The target was nicotinamide-nucleotide adenylyltransferase from Methanobrevibacter, an enzyme of NAD biosynthesis. The site was a patch of loops and helices where basic and aliphatic side chains sat close together.

Target sequence: MNKVRGILIGRMQPVHNGHMQIIDKILDEVDEIIIGIGSAQLSHEIKDPFTAGERILMMSQALAERDVDPSRYYIIPMQDINFNAIWVAHVKMITPPFSIVYSGNPLVKQLFSEEGFEVRQPPLYDRLHLSGTEVRKRILNDDNWQELVPDATVKILNEINGVNRLKNLSVKEISDI

Starting binder, a 77-residue minibinder: SREEALKATKKALEAAEALLKYLKEETTKLKPELEEMARSGEITEDEMKDAMNYAMDVVDAANILESDLIVRVRSLQ

Structure prediction before any mutation:
């Protein structure tokens, strides 16, 4: 019997507890999950501060902390493609076969629906507090961002000096004298 | 002037913070109302989920606006 695979694509800037909650619930519905690290080409920008490699490491270690069976997931970086019409084909080329797409993004839903995929709304979670924007905002304000992310994300941000990276990206250089 | 731009941007940030707080509070109040309507059959479970996602999308937009203003203030300081 063929494995049922779902795909979830997110920027993971950074990996936060909302991502982990969604993944847990999806794994109740599918045999394996494909975790697409979206906009993999972007890093060192105020809205996309972390590299794809750093985000893969966050996700891999966060899944390990939750004792998720490694045979049940794939972590695959996905670059943005300027041509929407070929983006679905690109995703299919770099992933194992999948049949279910979990997305709330209207463009993603439309593109995959046109290709005949079943598209599901991601499980509800506390989006009021758990988002990449909220995490990055708390980092910039020296607020408690650590409570919103897995321990793995905290460890990796410490290792890469990620808090300072984000703060430096937000500051206009005054030395343009 | 840069000082005038900073002052105006901080004022916009205060307004965005207030808007975000208001929208979060209203969305939090809306959730049990929608859940009760779904339990009573007045709306379907899918309709309840769609309404909640829409409300949270509005909150997300306000959060992005506030975040952009925070960055702008930092760049003007």
């Amino acid at each position: 019997m063929n494995k049922v695979r779902g795909i979830l694509i997110g920027r993971m800037q950074p990996v936060h507890n909302g991502h982990m909650q969604i993944i847990d619930k999806i794994l109740d519905e599918v045999d394996e999950i494909i975790i697409g690290i979206g906009s993999a080409q972007l890093s060192h920008e105020i809205k996309d501060p972390f590299t794809a490699g750093e985000r893969i490491l966050m996700m891999s270690q966060a899944l390990a902390e939750r004792d998720v069976d490694p045979s049940r997931y794939y972590i695959i970086p996905m670059q943005d493609i300027n041509f929407n019409a070929i983006w679905v084909a690109h995703v299919k080329m770099i992933t194992p076969p999948f049949s279910i797409v979990y997305s709330g993004n209207p463009l993603v839903k439309q593109l995959f629906s046109e290709e005949g995929f079943e598209v599901r709304q991601p499980p509800l979670y506390d989006r009021l507090h758990l988002s990449g924007t909220e995490v990055r905002k708390r980092i910039l304000n020296d607020d408690n961002w650590q409570e919103l992310v897995p321990d793995a994300t905290v460890k990796i941000l410490n290792e890469i000096n990620g808090v300072n990276r984000l703060k430096n990206l937000s500051v206009k250089e005054i030395s343009d004298i | 002037s840069r000082e005038e731009a900073l002052k105006a941007t901080k004022k916009a940030l205060e307004a965005a913070e207030a808007l975000l707080k208001y929208l979060k509070e209203e969305t939090t109040k809306l959730k049990p109302e929608l859940e009760e309507m779904a339990r009573s059959g007045e709306i379907t479970e899918d309709e309840m989920k769609d309404a909640m996602n829409y409300a949270m999308d509005v909150v997300d937009a306000a959060n992005i606006l506030e975040s952009d203003l925070i960055v702008r203030v930092r760049s003007l300081q």

The binder engaged mainly through helix 2, which ran from a target loop carrying Leu124, Arg127 and Leu128, past the helical Thr133, Lys137 and Leu140, to Ile46, Lys47 and Ser170. Each mutant was built from the working design, meaning the best so far, and compared with it. All structures and effects here are computed predictions, untested by experiment.

## Mutant 1

On binder helix 2, Asn53 went to Gln and Ser67 to Asp. Asn53 had hydrogen-bonded to target Arg127, while Ser67 only grazed Thr133 and Lys137.

The predicted effect was strongly negative, and the binder could not be placed reliably. A disturbed hydrogen bond or a poorly accommodated charge might have been responsible.

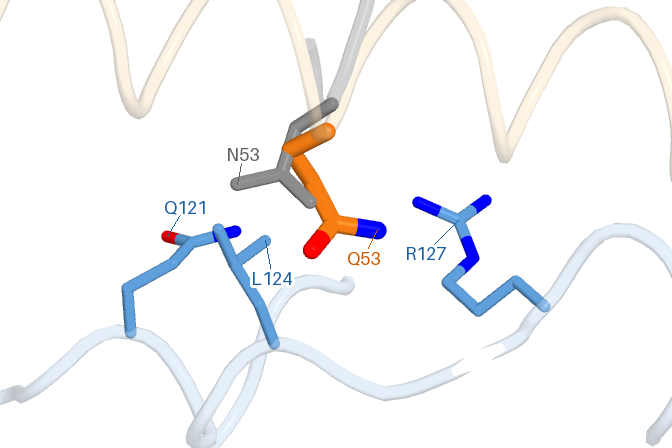
Asn53 to Gln, overlaid on the earlier pose near target Gln121, Leu124 and Arg127, with the old side chain gray, the new one orange and target residues blue. Dashes in these pictures mark polar contacts in a single prediction; only those that persist from model to model count as bonds in the text.

## Mutant 2

Two helix 2 acids were replaced, Asp57 to Leu and Glu66 to Phe. They had formed salt bridges with target Arg127 and Lys137, respectively.

This pair had a large negative predicted effect and left no trustworthy binding geometry. Removing both charges at once probably cost too much complementarity with this basic site.

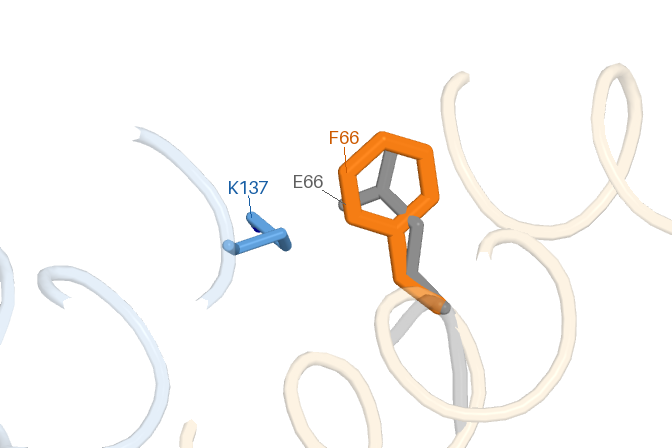
Glu66 to Phe, overlaid on the earlier pose beside target Lys137.

## Mutant 3

The mutations were Asn63 to Ser and Ile70 to Leu, on helix 2. Asn63 had rested against target Thr133 and hydrogen-bonded to Lys137, which Ile70 also contacted.

The effect was predicted to be strongly negative. With the binder's placement uncertain, contacts could not explain why such modest changes cost so much.

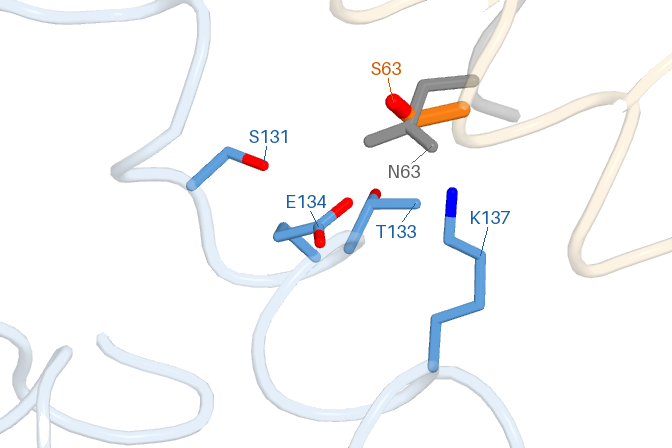
Asn63 to Ser, superimposed on the earlier pose near target Thr133, Glu134 and Lys137.

## Mutant 4

On helix 1, Arg2 went to Glu and Thr28 to Val. The old residues had only brushed target Ile174 and Leu128, respectively.

The predicted effect was negative, so the starting binder remained the working design. No dependable complex emerged, and such marginal contacts offered no clear explanation.

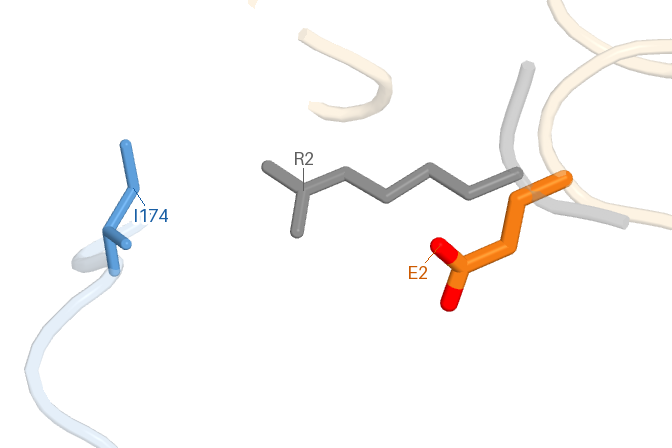
Arg2 to Glu, superimposed on the earlier pose near target Ile174.

## Mutant 5

Helix 2 received Ile64 to Asp and Ser67 to Phe. Ile64 had made glancing contact with target Lys47 and Thr133, and Ser67 with Thr133 and Lys137.

The predicted effect was strongly positive, and this became the working design. Phe67 nestled among target Ile46, Lys47, Thr133, Arg136, Lys137 and Leu140, Asp64 hydrogen-bonded to Thr133, and binder Ile70 reached Leu140. Lysine and arginine have hydrocarbon stems, so even a basic patch can cradle a ring. Filling that hollow probably helped, although the two mutations were not separated.

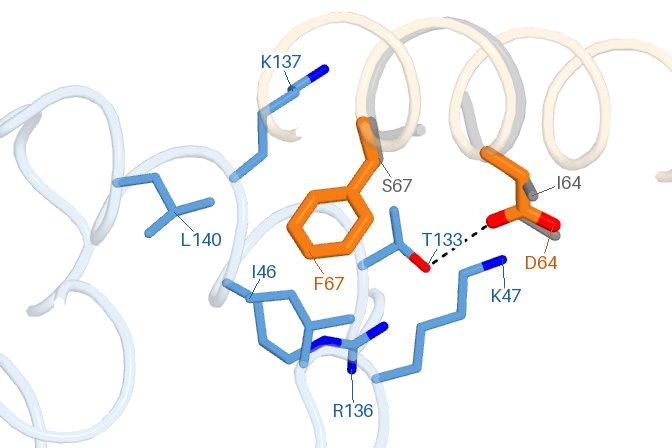
Ser67 to Phe and Ile64 to Asp, with target Ile46, Lys47, Thr133, Arg136, Lys137 and Leu140.

## Mutant 6

Val59 went to Met and Asp64 to Pro, both within helix 2. Val59 had leaned on target Leu128, and Asp64 had hydrogen-bonded to Thr133.

Together they had a negative predicted effect. Neither replacement made much contact, while binder Asn63 lost its bond to target Lys137 and Ile70 left Leu140. Proline lacks a backbone amide hydrogen and may have distorted the helix.

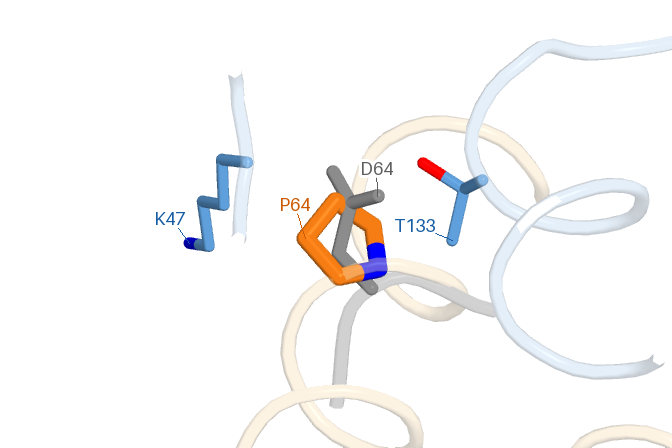
Asp64 to Pro, beside target Lys47 and Thr133.

## Mutant 7

Next came Met56 to Tyr and Asn63 to Ala, on helix 2. Met56 had lain against target Arg127 and Leu128, and Asn63 had hydrogen-bonded to Lys137.

The predicted effect was positive, and both mutations joined the working design. Tyr56 kept methionine's partners, while Ala63 only skimmed Thr133. Binder Lys24 gained a hydrogen bond to the target's Leu128 backbone, Asp50 gained one to Gln121, and Lys49 met Leu124, although Ile70 lost Leu140. The broad ring may have seated the loop better, and alanine may have stabilized the helix.

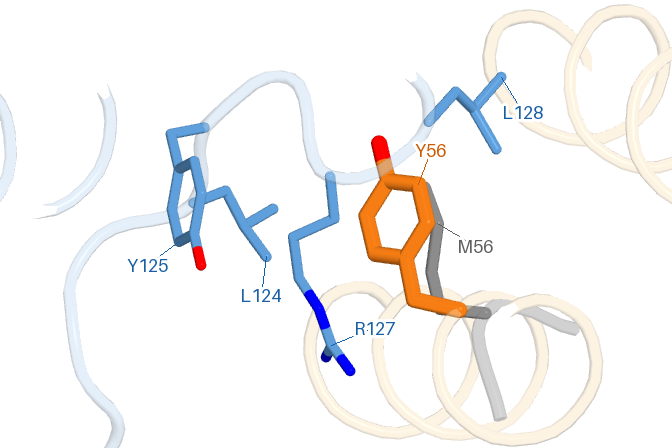
Met56 to Tyr, with target Leu124, Tyr125, Arg127 and Leu128.

## Mutant 8

This mutant combined Asp57 to Gln with Ser75 to Glu, near the end of helix 2. Asp57 had paired with target Arg127, while Ser75 lightly touched Ser170 and Val171.

In the prediction, the effect was negative. Both new residues made only faint contacts, and binder Met52 came away from target Leu124. Losing the salt bridge with nothing in return was a plausible cause.

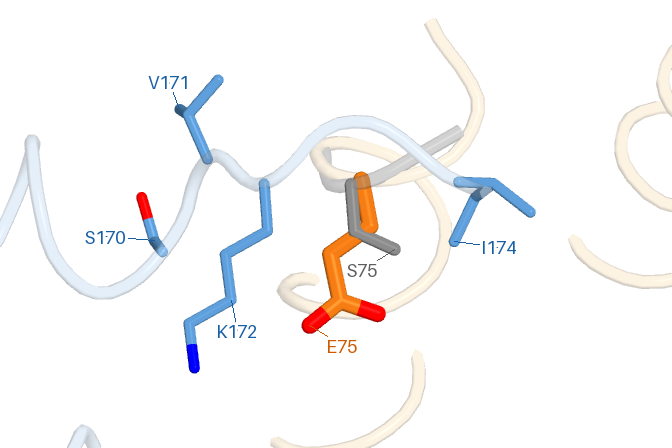
Ser75 to Glu, near target Ser170, Val171, Lys172 and Ile174.

## Mutant 9

Leu20 went to Asp on helix 1, and Met48 to Trp on helix 2. They had scarcely reached target Lys137 and Leu124, respectively.

The predicted effect was about neutral, and neither was kept. Trp48 settled against Leu124, Asp20 stayed peripheral, and binder Lys24 traded its backbone bond for a salt bridge with target Glu134. Extra contact at this edge apparently brought little net benefit.

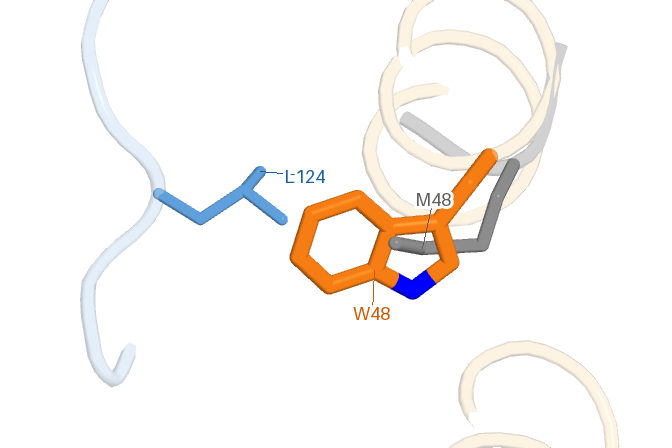
Met48 to Trp, beside target Leu124.

## Mutant 10

The helix 2 mutations were Asp57 to Thr and Val59 to Phe. Asp57 had formed a salt bridge with target Arg127, and Val59 had contacted Leu128.

The prediction showed essentially no change, leaving the working design in place. Thr57 hardly touched Arg127, Phe59 stayed on Leu128, and binder Lys24 lost its backbone bond. A new salt bridge from binder Asp64 to target Lys47 may have offset the losses.

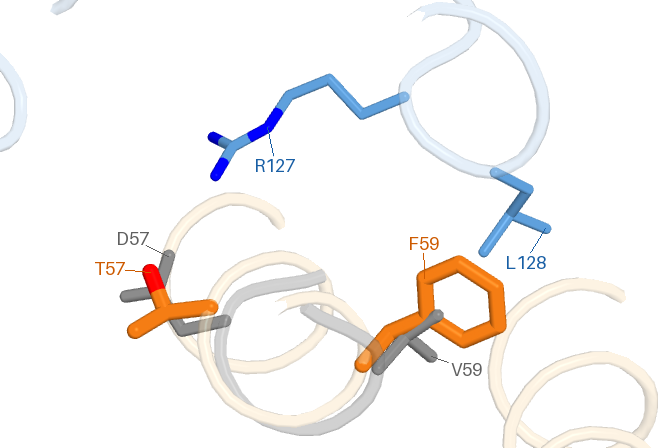
Val59 to Phe and Asp57 to Thr, with target Arg127 and Leu128.

## Mutant 11

On helix 2, Tyr56 went to Gln and Phe67 to Tyr. Tyr56 had covered target Arg127 and Leu128, while Phe67 filled the hollow between Ile46 and Leu140.

A strongly negative predicted effect followed. Gln56 lost Leu128, and binder Lys24 and Lys49 lost their loop contacts. Tyr67 gave up target Lys47 but hydrogen-bonded to Arg136 and the Ile46 backbone. Burying a hydroxyl means stripping away its water, a cost those bonds may not have repaid, and the loosened loop probably contributed too.

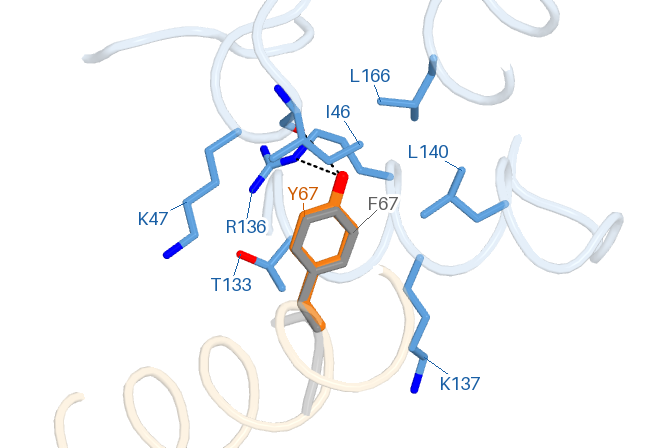
Phe67 to Tyr, among target Ile46, Lys47, Thr133, Arg136, Lys137 and Leu140.

## Mutant 12

Val59 to Ala was paired with Glu66 to Gln on helix 2. Val59 had sat against target Leu128, and Glu66 had formed a salt bridge with Lys137.

The predicted effect was roughly neutral, and the pair was not carried forward. Ala59 nearly lost Leu128, and binder Lys24 lost its backbone bond. Gln66 hydrogen-bonded to Lys137, suggesting that an uncharged polar partner could suffice there.

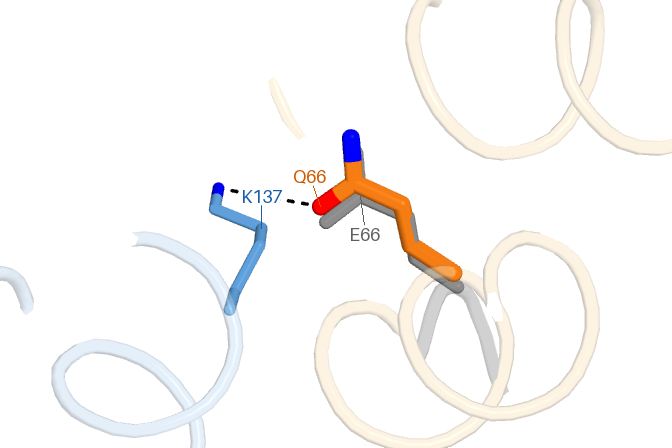
Glu66 to Gln, beside target Lys137.

## Mutant 13

Neighbors on helix 2 were changed, Glu66 to Trp and Phe67 to Thr. Glu66 had paired with target Lys137, and Phe67 had occupied the adjoining hollow.

Their predicted effect was negative. Trp66 spread over target Lys137, Leu140 and Asn141, but Thr67 retained only Ile46. Binder Asp64 and Ile70 also lost their contacts with Thr133 and Lys137. Bulk next door seemingly could not make up for an emptied hollow.

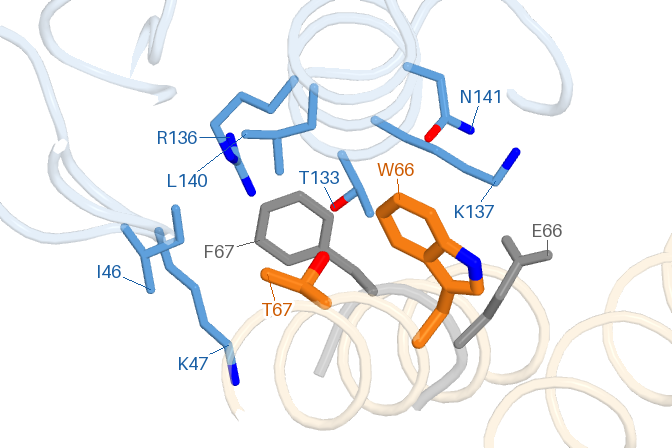
Phe67 to Thr and Glu66 to Trp, with target Ile46, Thr133, Lys137, Leu140 and Asn141.

## Mutant 14

Phe67 went to Ile and Arg74 to Lys, on helix 2. Phe67 had filled the hollow, while Arg74 lay against target Leu140 and Val171 and hydrogen-bonded to Ser170 and the Leu140 backbone.

The predicted effect came out negative. Ile67 held only Thr133 and Lys137, and Lys74 made just fleeting contact. Either could have mattered, since isoleucine lacks the ring's reach and lysine lacks arginine's broad array of hydrogen-bond donors.

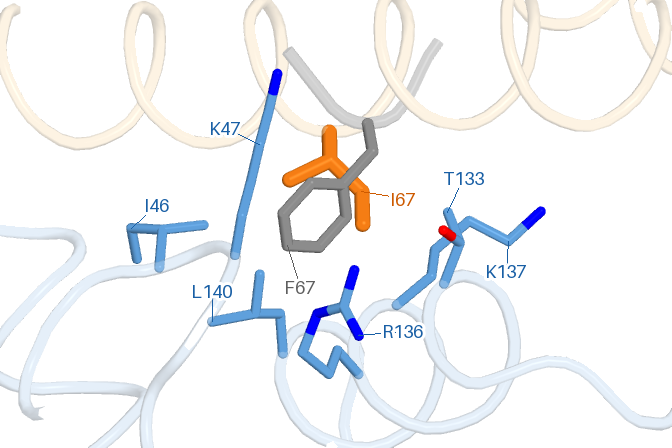
Phe67 to Ile, among target Ile46, Lys47, Thr133, Arg136, Lys137 and Leu140.

## Mutant 15

Helix 2 took Asp64 to Leu and Ser75 to Gln. Asp64 had hydrogen-bonded to target Thr133, and Ser75 had grazed Ser170 and Val171.

The effect was predicted to be about neutral, so the working design stood. Leu64 only brushed Thr133, Gln75 rested on Val171, and binder Phe67 lost target Lys47. The Asp64 hydrogen bond therefore looked dispensable, unless Gln75 compensated for it.

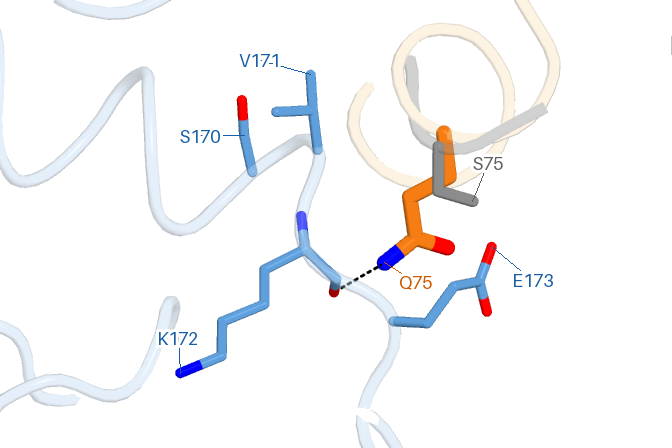
Ser75 to Gln, near target Ser170, Val171, Lys172 and Glu173.

## Mutant 16

Tyr56 went to Glu and Ser75 to Phe, on helix 2. Tyr56 had spanned target Arg127 and Leu128, while Ser75 sat loosely by Ser170 and Val171.

This combination had a negative predicted effect. Glu56 formed a salt bridge with Arg127 but lost Leu128, binder Lys24 and Lys49 lost their loop contacts, and Phe75 found little to touch. Charge pairing appeared a poor substitute for the ring's coverage.

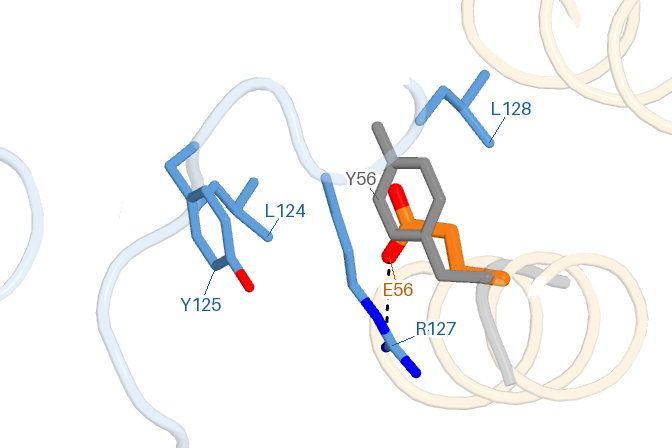
Tyr56 to Glu, with target Leu124, Tyr125, Arg127 and Leu128.

## Mutant 17

The mutations were Lys24 to Met on helix 1 and Tyr56 to Gln on helix 2. Lys24 had hydrogen-bonded to the target's Leu128 backbone, and Tyr56 had lain across Arg127 and Leu128.

The predicted effect was negative. Met24 contacted Leu128 without the hydrogen bond, and Gln56 kept only Arg127. This fitted a preference for a ring at 56, although Tyr56 was never changed alone.

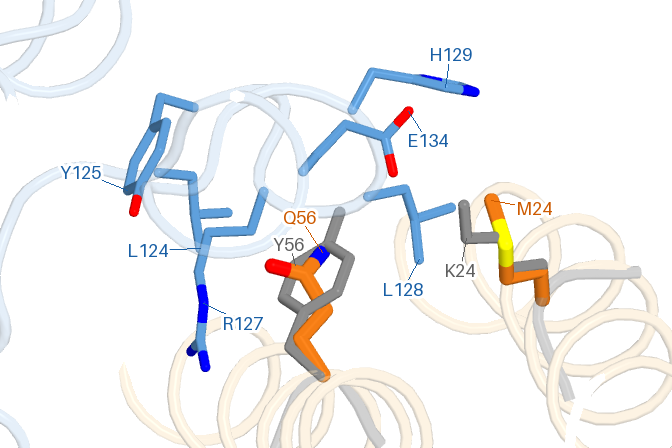
Tyr56 to Gln and Lys24 to Met, near target Leu124, Arg127, Leu128 and Glu134.

## Mutant 18

On helix 2, Asn53 went to Ile and Asp57 to His. Both had held target Arg127, through a hydrogen bond and a salt bridge, respectively.

Here the predicted effect was negative. Ile53 met target Gln121 instead, His57 made only slight contacts, and binder Lys49 and Met52 left Leu124. Removing two polar partners of Arg127 probably loosened the hold on this loop.

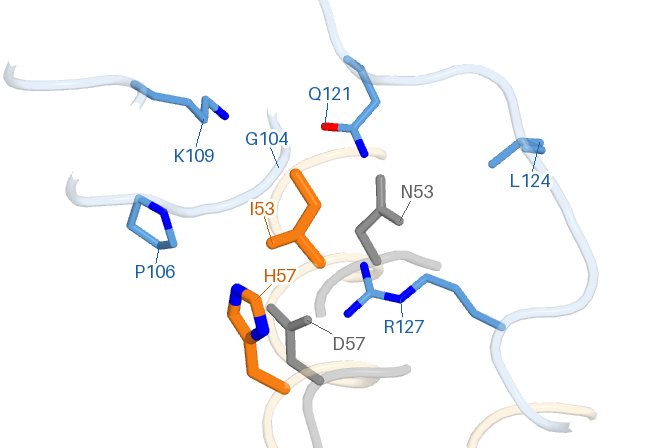
Asn53 to Ile and Asp57 to His, near target Gly104, Pro106, Gln121, Leu124 and Arg127.

## What the predictions favored

The best design overall was mutant 7, which carried Ile64 to Asp, Ser67 to Phe, Met56 to Tyr and Asn63 to Ala. Their combined predicted effect relative to the start was strongly positive, and the interface was modelled with confidence.

Final sequence: SREEALKATKKALEAAEALLKYLKEETTKLKPELEEMARSGEITEDEMKDAMNYAYDVVDAAADLEFDLIVRVRSLQ

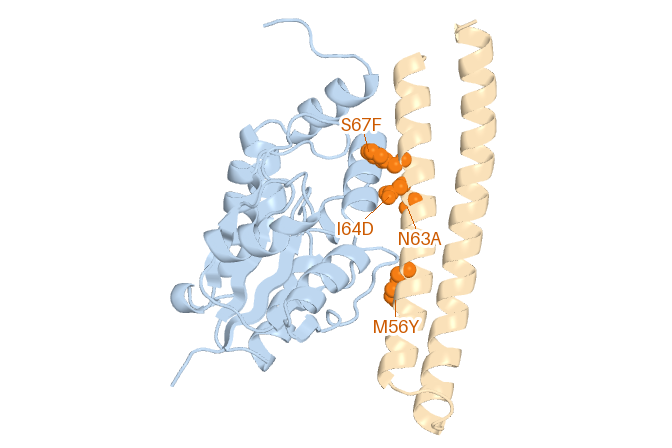
The whole final complex, with the target pale blue, the binder pale orange and side chains that differ from the start as orange spheres.

The predictions favored two aromatic anchors on binder helix 2: Phe67 in the hollow between target Ile46 and Leu140, and Tyr56 across target Arg127 and Leu128. Every mutant that replaced either fared worse, though mutations always came in pairs, so individual roles remained inferences.

Around those anchors, the favored binder matched the target's basic residues with polar partners: Asn53, Asp57 and Asp60 for Arg127, Glu66 for Lys137, and Asp68 for Lys47. Binder Ile70 and Val71 added aliphatic contact, and Arg74 hydrogen-bonded to target Ser170 and the Leu140 backbone. Other binder positions were more forgiving: in the pairs tried, 59 tolerated Ala or Phe, 64 Leu, 66 Gln and 57 Thr.

The predictions argued against smaller or more polar side chains at 67, Gln or Glu at 56, proline within helix 2, and removing several polar partners of target Arg127 and Lys137 at once.